The target was a lipocalin-like domain-containing protein from Chryseobacterium.

Target sequence: MKKVCLSILTILLLTSCSNGDSETTEENKNQSQQFIGKWHRYKTIILNGKTDVPLNSYNHAKCEIEAIHELTSNSKYLLTNYVLNYSTNQCQQIGGVETYPYSYSSSTNILNIDGEKYYIKHSDSNELILQDYDYYDQNGDGTKDKKLDYYKK

Starting minibinder sequence: MKYNLGKPSPEFQRAMPPIIFHLRRIKRKYKTPEEVKKAIEKVAEKYSEIFKKYFDSVEELLEFYERAF

Here is the predicted structure of the unmutated complex.
Amino acid sequence: MKKVCLSILTILLLTSCSNGDSETTEENKNQSQQFIGKWHRYKTIILNGKTDVPLNSYNHAKCEIEAIHELTSNSKYLLTNYVLNYSTNQCQQIGGVETYPYSYSSSTNILNIDGEKYYIKHSDSNELILQDYDYYDQNGDGTKDKKLDYYKK
Amino acid sequence: MKYNLGKPSPEFQRAMPPIIFHLRRIKRKYKTPEEVKKAIEKVAEKYSEIFKKYFDSVEELLEFYERAF
Repeated sequence: MKKVCLSILTILLLTSCSNGDSETTEENKNQSQQFIGKWHRYKTIILNGKTDVPLNSYNHAKCEIEAIHELTSNSKYLLTNYVLNYSTNQCQQIGGVETYPYSYSSSTNILNIDGEKYYIKHSDSNELILQDYDYYDQNGDGTKDKKLDYYKK
Repeated sequence: MKYNLGKPSPEFQRAMPPIIFHLRRIKRKYKTPEEVKKAIEKVAEKYSEIFKKYFDSVEELLEFYERAF
């Protein structure tokens, strides 16, 4: 390296282009927010709200899997729902795309979608698992049950 | 078929998520009984196929909302 000339200024610009473009921090931030994208819920596990004992586990039907659960980079949750049309055996969209605000807290790892709080149990580029602690009292014991929702791309 | 709190059928459990999503939002957004009932009526209308299968009336859906949420 030539030590004396304006190469320091030139090297800083070239170094910034050559070395700084792949900073680990940006890649880590992208990985930490891997919940951004379009998701399809395919499995649900219901847990007793008092005991955490599994009450029920089911795979979603064709048209519920078609539903698009999108978390956008501008903090919107977009929901597109479908139902089975029994005359055609095809999924039909119900209404338009529903849009809700969401926020994410890295300190608690909670997604808040329009006031509903979900703990991110798992998140990678291919799977998202959300835990809902306060779903509804499905079994009639006076305590709202918990839910694990499994999403894939 | 009638809804049965405490012993919901697997079919009910698979069908109900769209309705439950909106009932939870109603719980957060509306405070007066009149607002809640109007919102429940809109849910029953929007998801009438599911509603008719599991509930005999809007009052029954409102009871489910009050008991389970």

All structures and outcomes described here were computed predictions, and none was tested experimentally.

The first trial made the substitutions Ile20Val+Arg25Ser in helix 1 of the binder. Ile20 had rested against the target's Tyr135 and Tyr136, while Arg25 had lain on its Tyr100 and formed a salt bridge with its Asp114. Predicted affinity was essentially unchanged, and the parent sequence was retained. Val20 still reached both tyrosines, but Ser25 only grazed Asp114. New salt bridges, from binder Lys29 to Asp114 and from binder Arg24 to target Asp134, may have offset the loss.

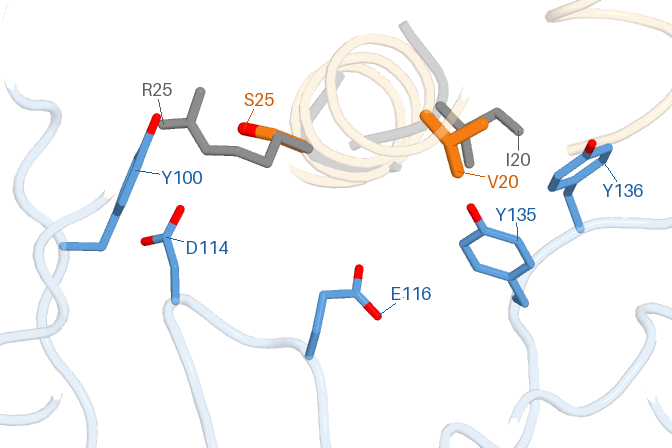
Ile20Val+Arg25Ser near target Tyr100, Asp114, Tyr135 and Tyr136, with old side chains in gray, new ones in orange and target residues in blue. These views use one predicted model apiece and draw its polar contacts as dashes; the text goes by what most predictions agree on, which may be fewer bonds.

Trial 2 tested Arg25Val alone, again replacing the arginine that met target Tyr100 and Asp114. The variant was less likely to bind, by the model, and was dropped. It could not be placed on the target with confidence. Since serine had been tolerated here alongside Val20, loss of the arginine was probably not the whole cause; valine, which is nonpolar and branches close to the backbone, may have suited this helical site poorly.

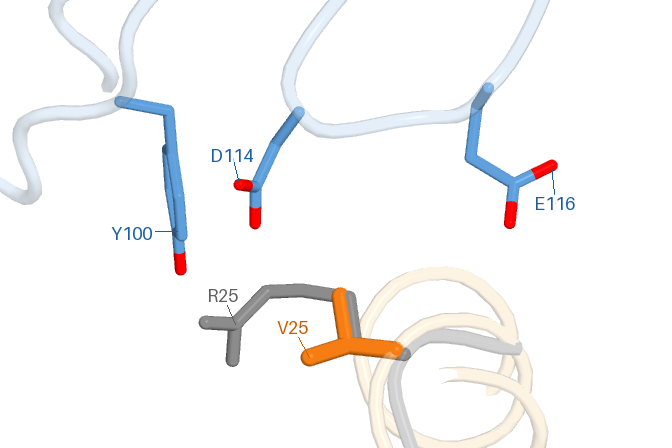
Arg25Val with target Tyr100, Asp114 and Glu116.

Arg24Gln, in trial 3, altered a helix 1 residue that lay against target Glu116 and Tyr135, formed salt bridges with Glu116 and Asp132, and hydrogen-bonded to the Asp134 backbone. Predicted affinity fell, so Arg24 stayed. No reliable binding pose emerged. Glutamine is shorter and neutral, and presumably could not satisfy this cluster of acidic groups.

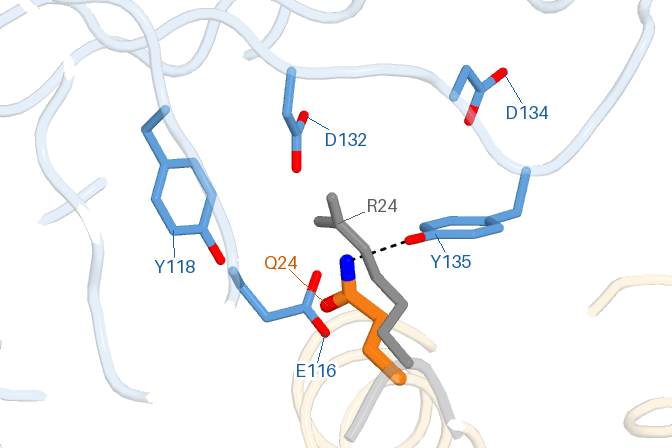
Arg24Gln with target Glu116, Asp132, Asp134 and Tyr135.

Trial 4 introduced Arg67Met in helix 4, where the arginine had no persistent contact with the target. By the model, this design was much less likely to bind, and it was discarded. Its position on the target was uncertain. Direct contacts did not explain the result, although an effect on the binder's own fold or overall charge was possible.

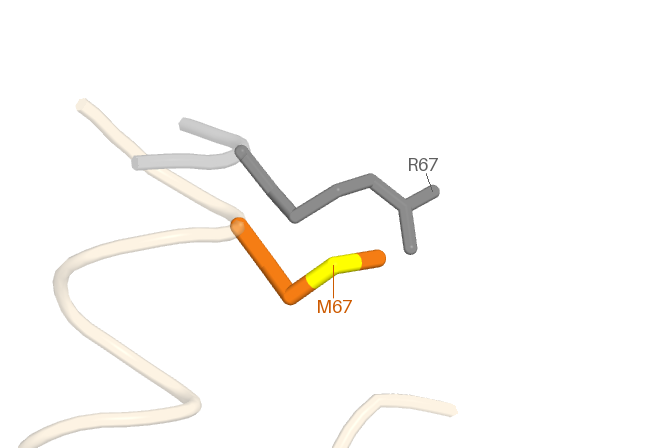
Arg67Met, with no target residue near enough to be drawn.

In trial 5, Ile20Lys replaced the side chain that sat against target Tyr135 and Tyr136. Predicted affinity was lower, and the parent sequence stood. The model found no dependable arrangement of the complex. Together with the tolerance of valine in the first trial, this suggested that the aromatic rings preferred a nonpolar neighbor to a charged one.

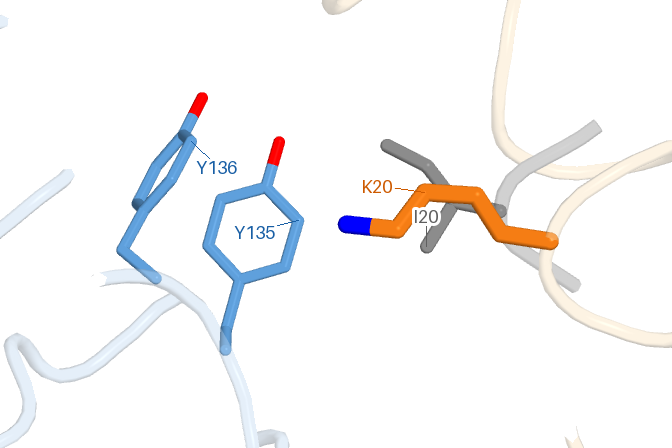
Ile20Lys with target Tyr135 and Tyr136.

Trial 6 made the substitution Pro17Asp in helix 1, where proline had only brushed target Arg41 and Tyr135. Predicted affinity rose, and the variant became the parent sequence. Asp17 formed a salt bridge with Arg41, on a target strand, and a hydrogen bond with Tyr135. Binder Arg24 gained a hydrogen bond to the Tyr135 backbone, while binder Leu5 left target Gly140. The carboxylate probably helped by engaging polar groups that proline could not use.

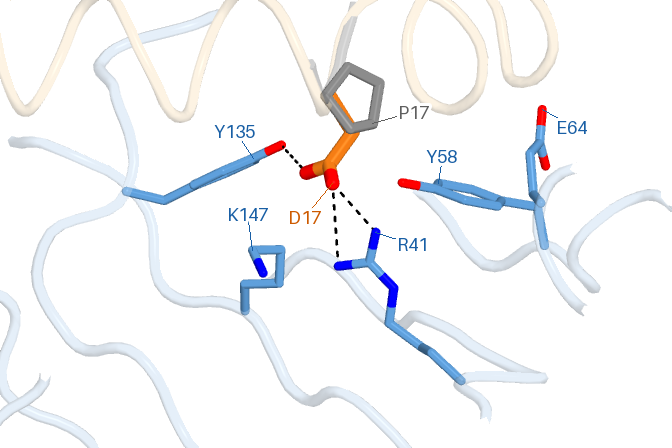
Pro17Asp with target Arg41, Tyr58, Glu64, Tyr135 and Lys147.

Ala68His followed in trial 7. This helix 4 alanine had touched target Tyr136 and shared a backbone-to-backbone hydrogen bond with Asp137. The resulting design was more likely to bind, by the model, and was carried forward. His68 kept those interactions, extended its packing to Asp137 and Gln138, and added a hydrogen bond to the Asp137 backbone. Elsewhere, binder Phe21 contacted target Tyr77, and binder Gly6 lost its backbone bond to Gln138. A larger polar side chain appeared to cover this target loop more fully.

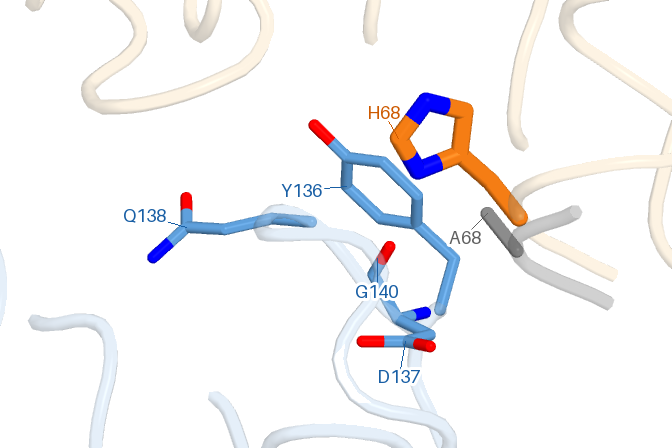
Ala68His with target Tyr136, Asp137, Gln138 and Gly140.

Trial 8 combined Arg24Lys+Phe64Val. Arg24 had bridged target Glu116 and Asp132 and bonded to the backbone of Asp134 and Tyr135, and Phe64, in helix 4, had leaned on Tyr136. Predicted affinity dropped sharply, and neither substitution was kept. Lys24 preserved the salt bridges but lost the Tyr135 backbone bond, and Val64 made no stable target contact. Binder Asp17 gained a salt bridge with target Lys147, but binder Gln13, Phe21 and His22 lost contacts with Gln138, Tyr77 and Glu98, respectively. Lysine's smaller hydrogen-bonding group, the missing aromatic ring, or both could have been responsible.

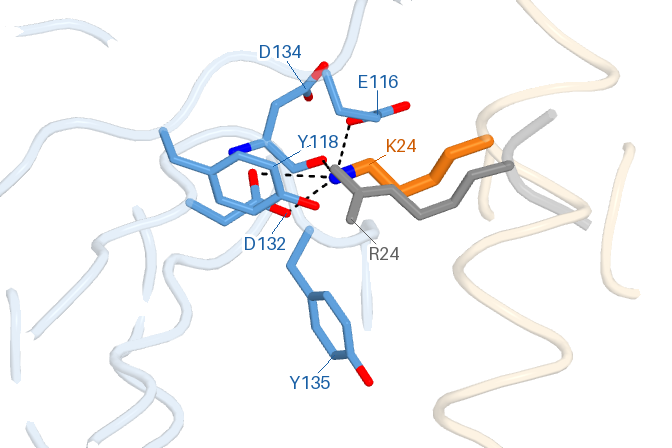
The Arg24Lys site with target Glu116, Asp132, Asp134 and Tyr135.

Trial 9 paired Pro10Thr+His68Lys. Pro10, in helix 1, had made only marginal contact with target Asn56 and Tyr58, whereas His68 had lain along Tyr136, Asp137 and Gln138. The pair gave a higher predicted affinity and entered the parent sequence. Thr10 hydrogen-bonded to Asn56 and settled against Tyr58. Lys68 packed only on Tyr136, but kept the Asp137 bonds and added one to the Gln138 backbone. Binder Gln13 gained a hydrogen bond to Asn56 and packed against Asn56 and Gln138, while binder Pro8 lost its backbone bond to Asn56. The added polar contacts plausibly helped, but neither substitution could be credited alone.

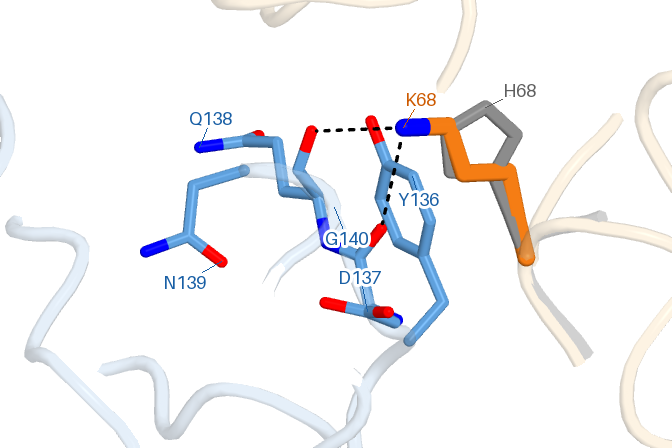
The His68Lys site with target Tyr136, Asp137, Gln138 and Asn139.

Phe21Tyr, in trial 10, added a hydroxyl to a helix 1 ring that had nestled against target Tyr77, Leu79 and Tyr100. The model rated the variant far less likely to bind, and Phe21 was retained. Tyr21 lay instead against Tyr118, Tyr135 and Lys147, with hydrogen bonds to Asp132 and Lys147. Binder Gln13 no longer packed against Gln138, and binder Arg24 lost its bond to the Tyr135 backbone. The hydroxyl seemed to draw the ring out of a hydrophobic site, a cost its new bonds did not repay.

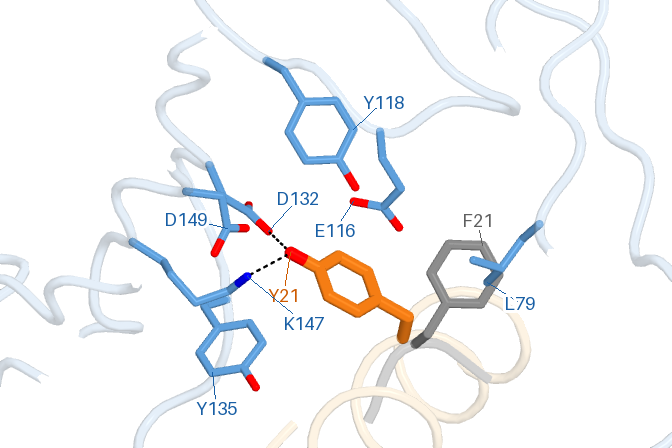
Phe21Tyr with target Leu79, Tyr118, Asp132, Tyr135 and Lys147.

Trial 11 tested Pro18Ala at a helix 1 position that scarcely reached target Asn81. Predicted affinity declined, leaving the parent sequence unchanged. Ala18 was equally peripheral, so the contacts offered no explanation. Proline may have helped to set the local shape of the helix.

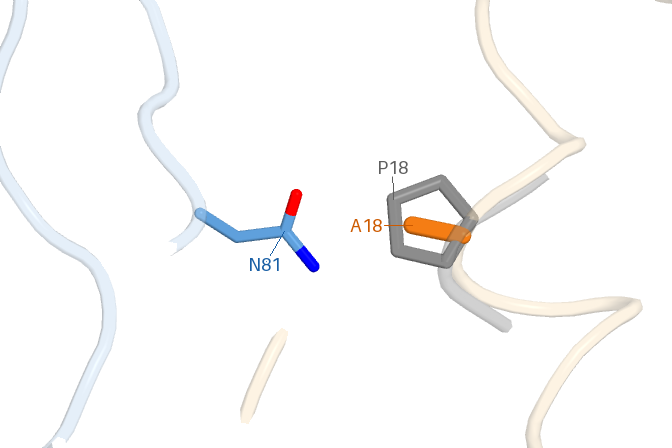
Pro18Ala with target Asn81.

In trial 12, Arg14Lys exchanged a helix 1 arginine that ran along target Tyr58, His60 and Glu64 and formed a salt bridge with Glu64. A much lower predicted affinity resulted, and the substitution was rejected. Lys14 kept the salt bridge and the Tyr58 contact and bonded to the Asn59 backbone, but no longer packed against His60 or Glu64. Charge alone was apparently insufficient, perhaps because arginine's broad, flat guanidinium group fitted this surface better.

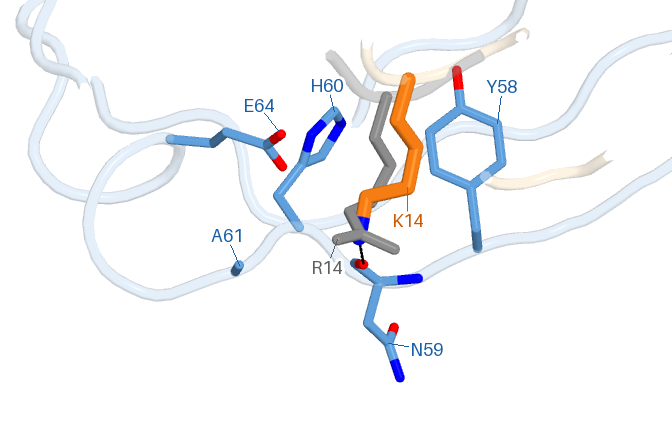
Arg14Lys with target Tyr58, Asn59, His60 and Glu64.

Trial 13 placed Ala15Glu at the next position in helix 1, where alanine had just skimmed target Glu64. This variant was more likely to bind, by the model, and replaced the parent sequence. Glu15 also made little contact with Glu64, and no new interaction accounted for the gain. An indirect effect on the binder's helix or charge balance was conceivable.

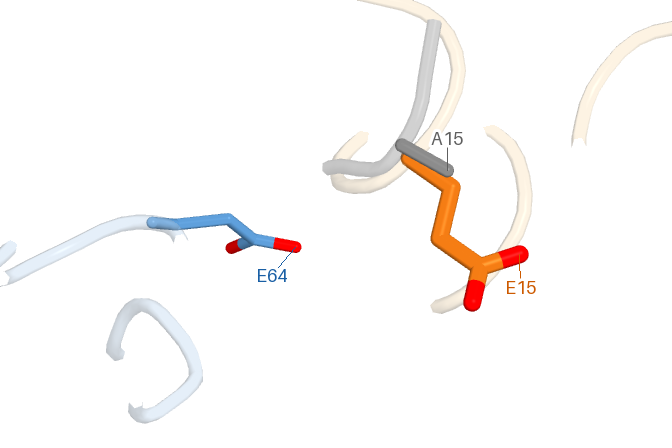
Ala15Glu with target Glu64.

Trial 14 applied Gln13Leu+Arg24Lys, both in helix 1. Gln13 had hydrogen-bonded to target Asn56 and Gln138 and touched Tyr58, while Arg24 had engaged Glu116, Asp132, Asp134 and Tyr135. Predicted affinity was far lower, and the pair was set aside. Leu13 lay against Asn56, Tyr58 and Tyr136 without hydrogen bonds, and Lys24 kept its salt bridges but lost contact with Tyr135. Binder Arg14 also left His60, and binder Lys68 lost its backbone-to-backbone bond with Asp137. Lys24 had now appeared in two strongly disfavored designs, which made it suspect, but it was never tested alone.

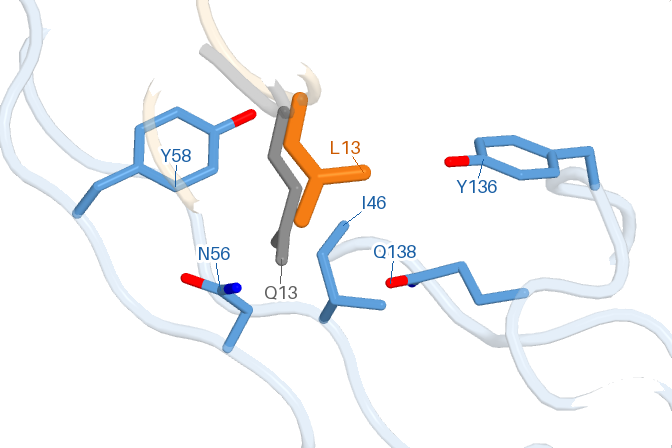
The Gln13Leu site with target Asn56, Tyr58, Tyr136 and Gln138.

Glu15Asp, in trial 15, shortened the acidic side chain that sat at the fringe of target Glu64. By the model, binding became less likely, so Glu15 remained. Asp15 brought its negative charge close to Glu64, and neighboring binder Arg14 traded its His60 contact for a bond to the Asn59 backbone. Repulsion was a plausible cause, since the longer glutamate could hold the same charge farther away. Aspartate is also less favorable within helices.

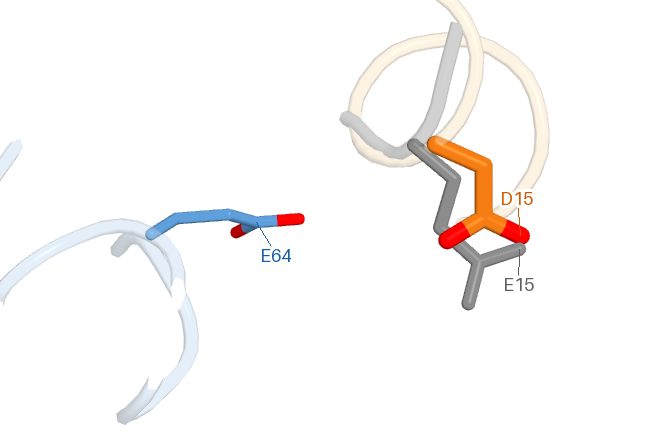
Glu15Asp with target Glu64.

Trial 16 made the substitution Tyr47Glu in a binder loop, where the tyrosine had rested on target Ile94. Predicted affinity fell steeply, and the parent sequence was kept. Glu47 had no lasting target contact, and binder Arg14 and Arg24 lost their interactions with His60 and the Tyr135 backbone, respectively. Exchanging an aromatic ring for a carboxylate probably removed a hydrophobic support that steadied the wider interface.

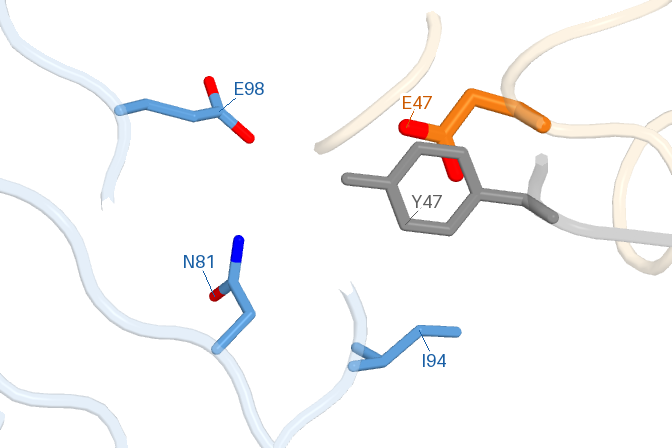
Tyr47Glu with target Asn81, Ile94 and Glu98.

The best design overall was that of trial 13, which differed from the start by Pro10Thr+Ala15Glu+Pro17Asp+Ala68Lys. Its predicted affinity was far higher than that of the starting binder, and its interface was modelled with confidence.

Final sequence: MKYNLGKPSTEFQREMDPIIFHLRRIKRKYKTPEEVKKAIEKVAEKYSEIFKKYFDSVEELLEFYERKF

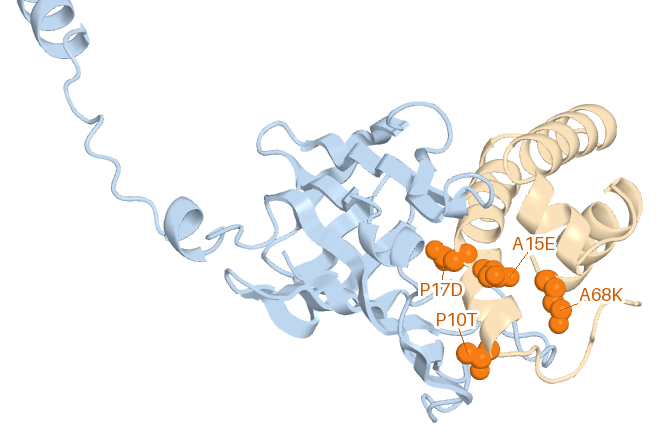
The final complex, with the target in pale blue, the binder in pale orange and side chains that differ from the start as orange spheres.

The predictions favored an interface carried mainly by binder helix 1. Its preferred residues were arginine at 14 against target Tyr58, His60 and Glu64, aspartate at 17 opposite Arg41, a nonpolar side chain at 20 against Tyr135 and Tyr136, phenylalanine at 21 near Tyr100, and arginine at 24 between Glu116 and Asp132. Polar Thr10 and Gln13 bonded to target Asn56, while binder Arg25, Arg28 and Lys46 paired with target Asp114, Glu116 and Glu98, respectively. Beyond helix 1, the favored designs kept aromatic Tyr47 on target Ile94 and Phe64 on Tyr136, and placed histidine or lysine at 68 along the Tyr136–Gln138 loop. Glu15, Pro18 and Arg67 were also preferred despite little or no target contact.

The predictions argued against lysine at 14 or 20, aspartate in place of Glu15, a ring hydroxyl at 21, a neutral glutamine at 24, valine at 25 and glutamate at 47. Lysine at 24, leucine at 13 and valine at 64 were disfavored in combinations. Even conservative exchanges could be costly in the model, so side-chain shape appeared to matter alongside charge.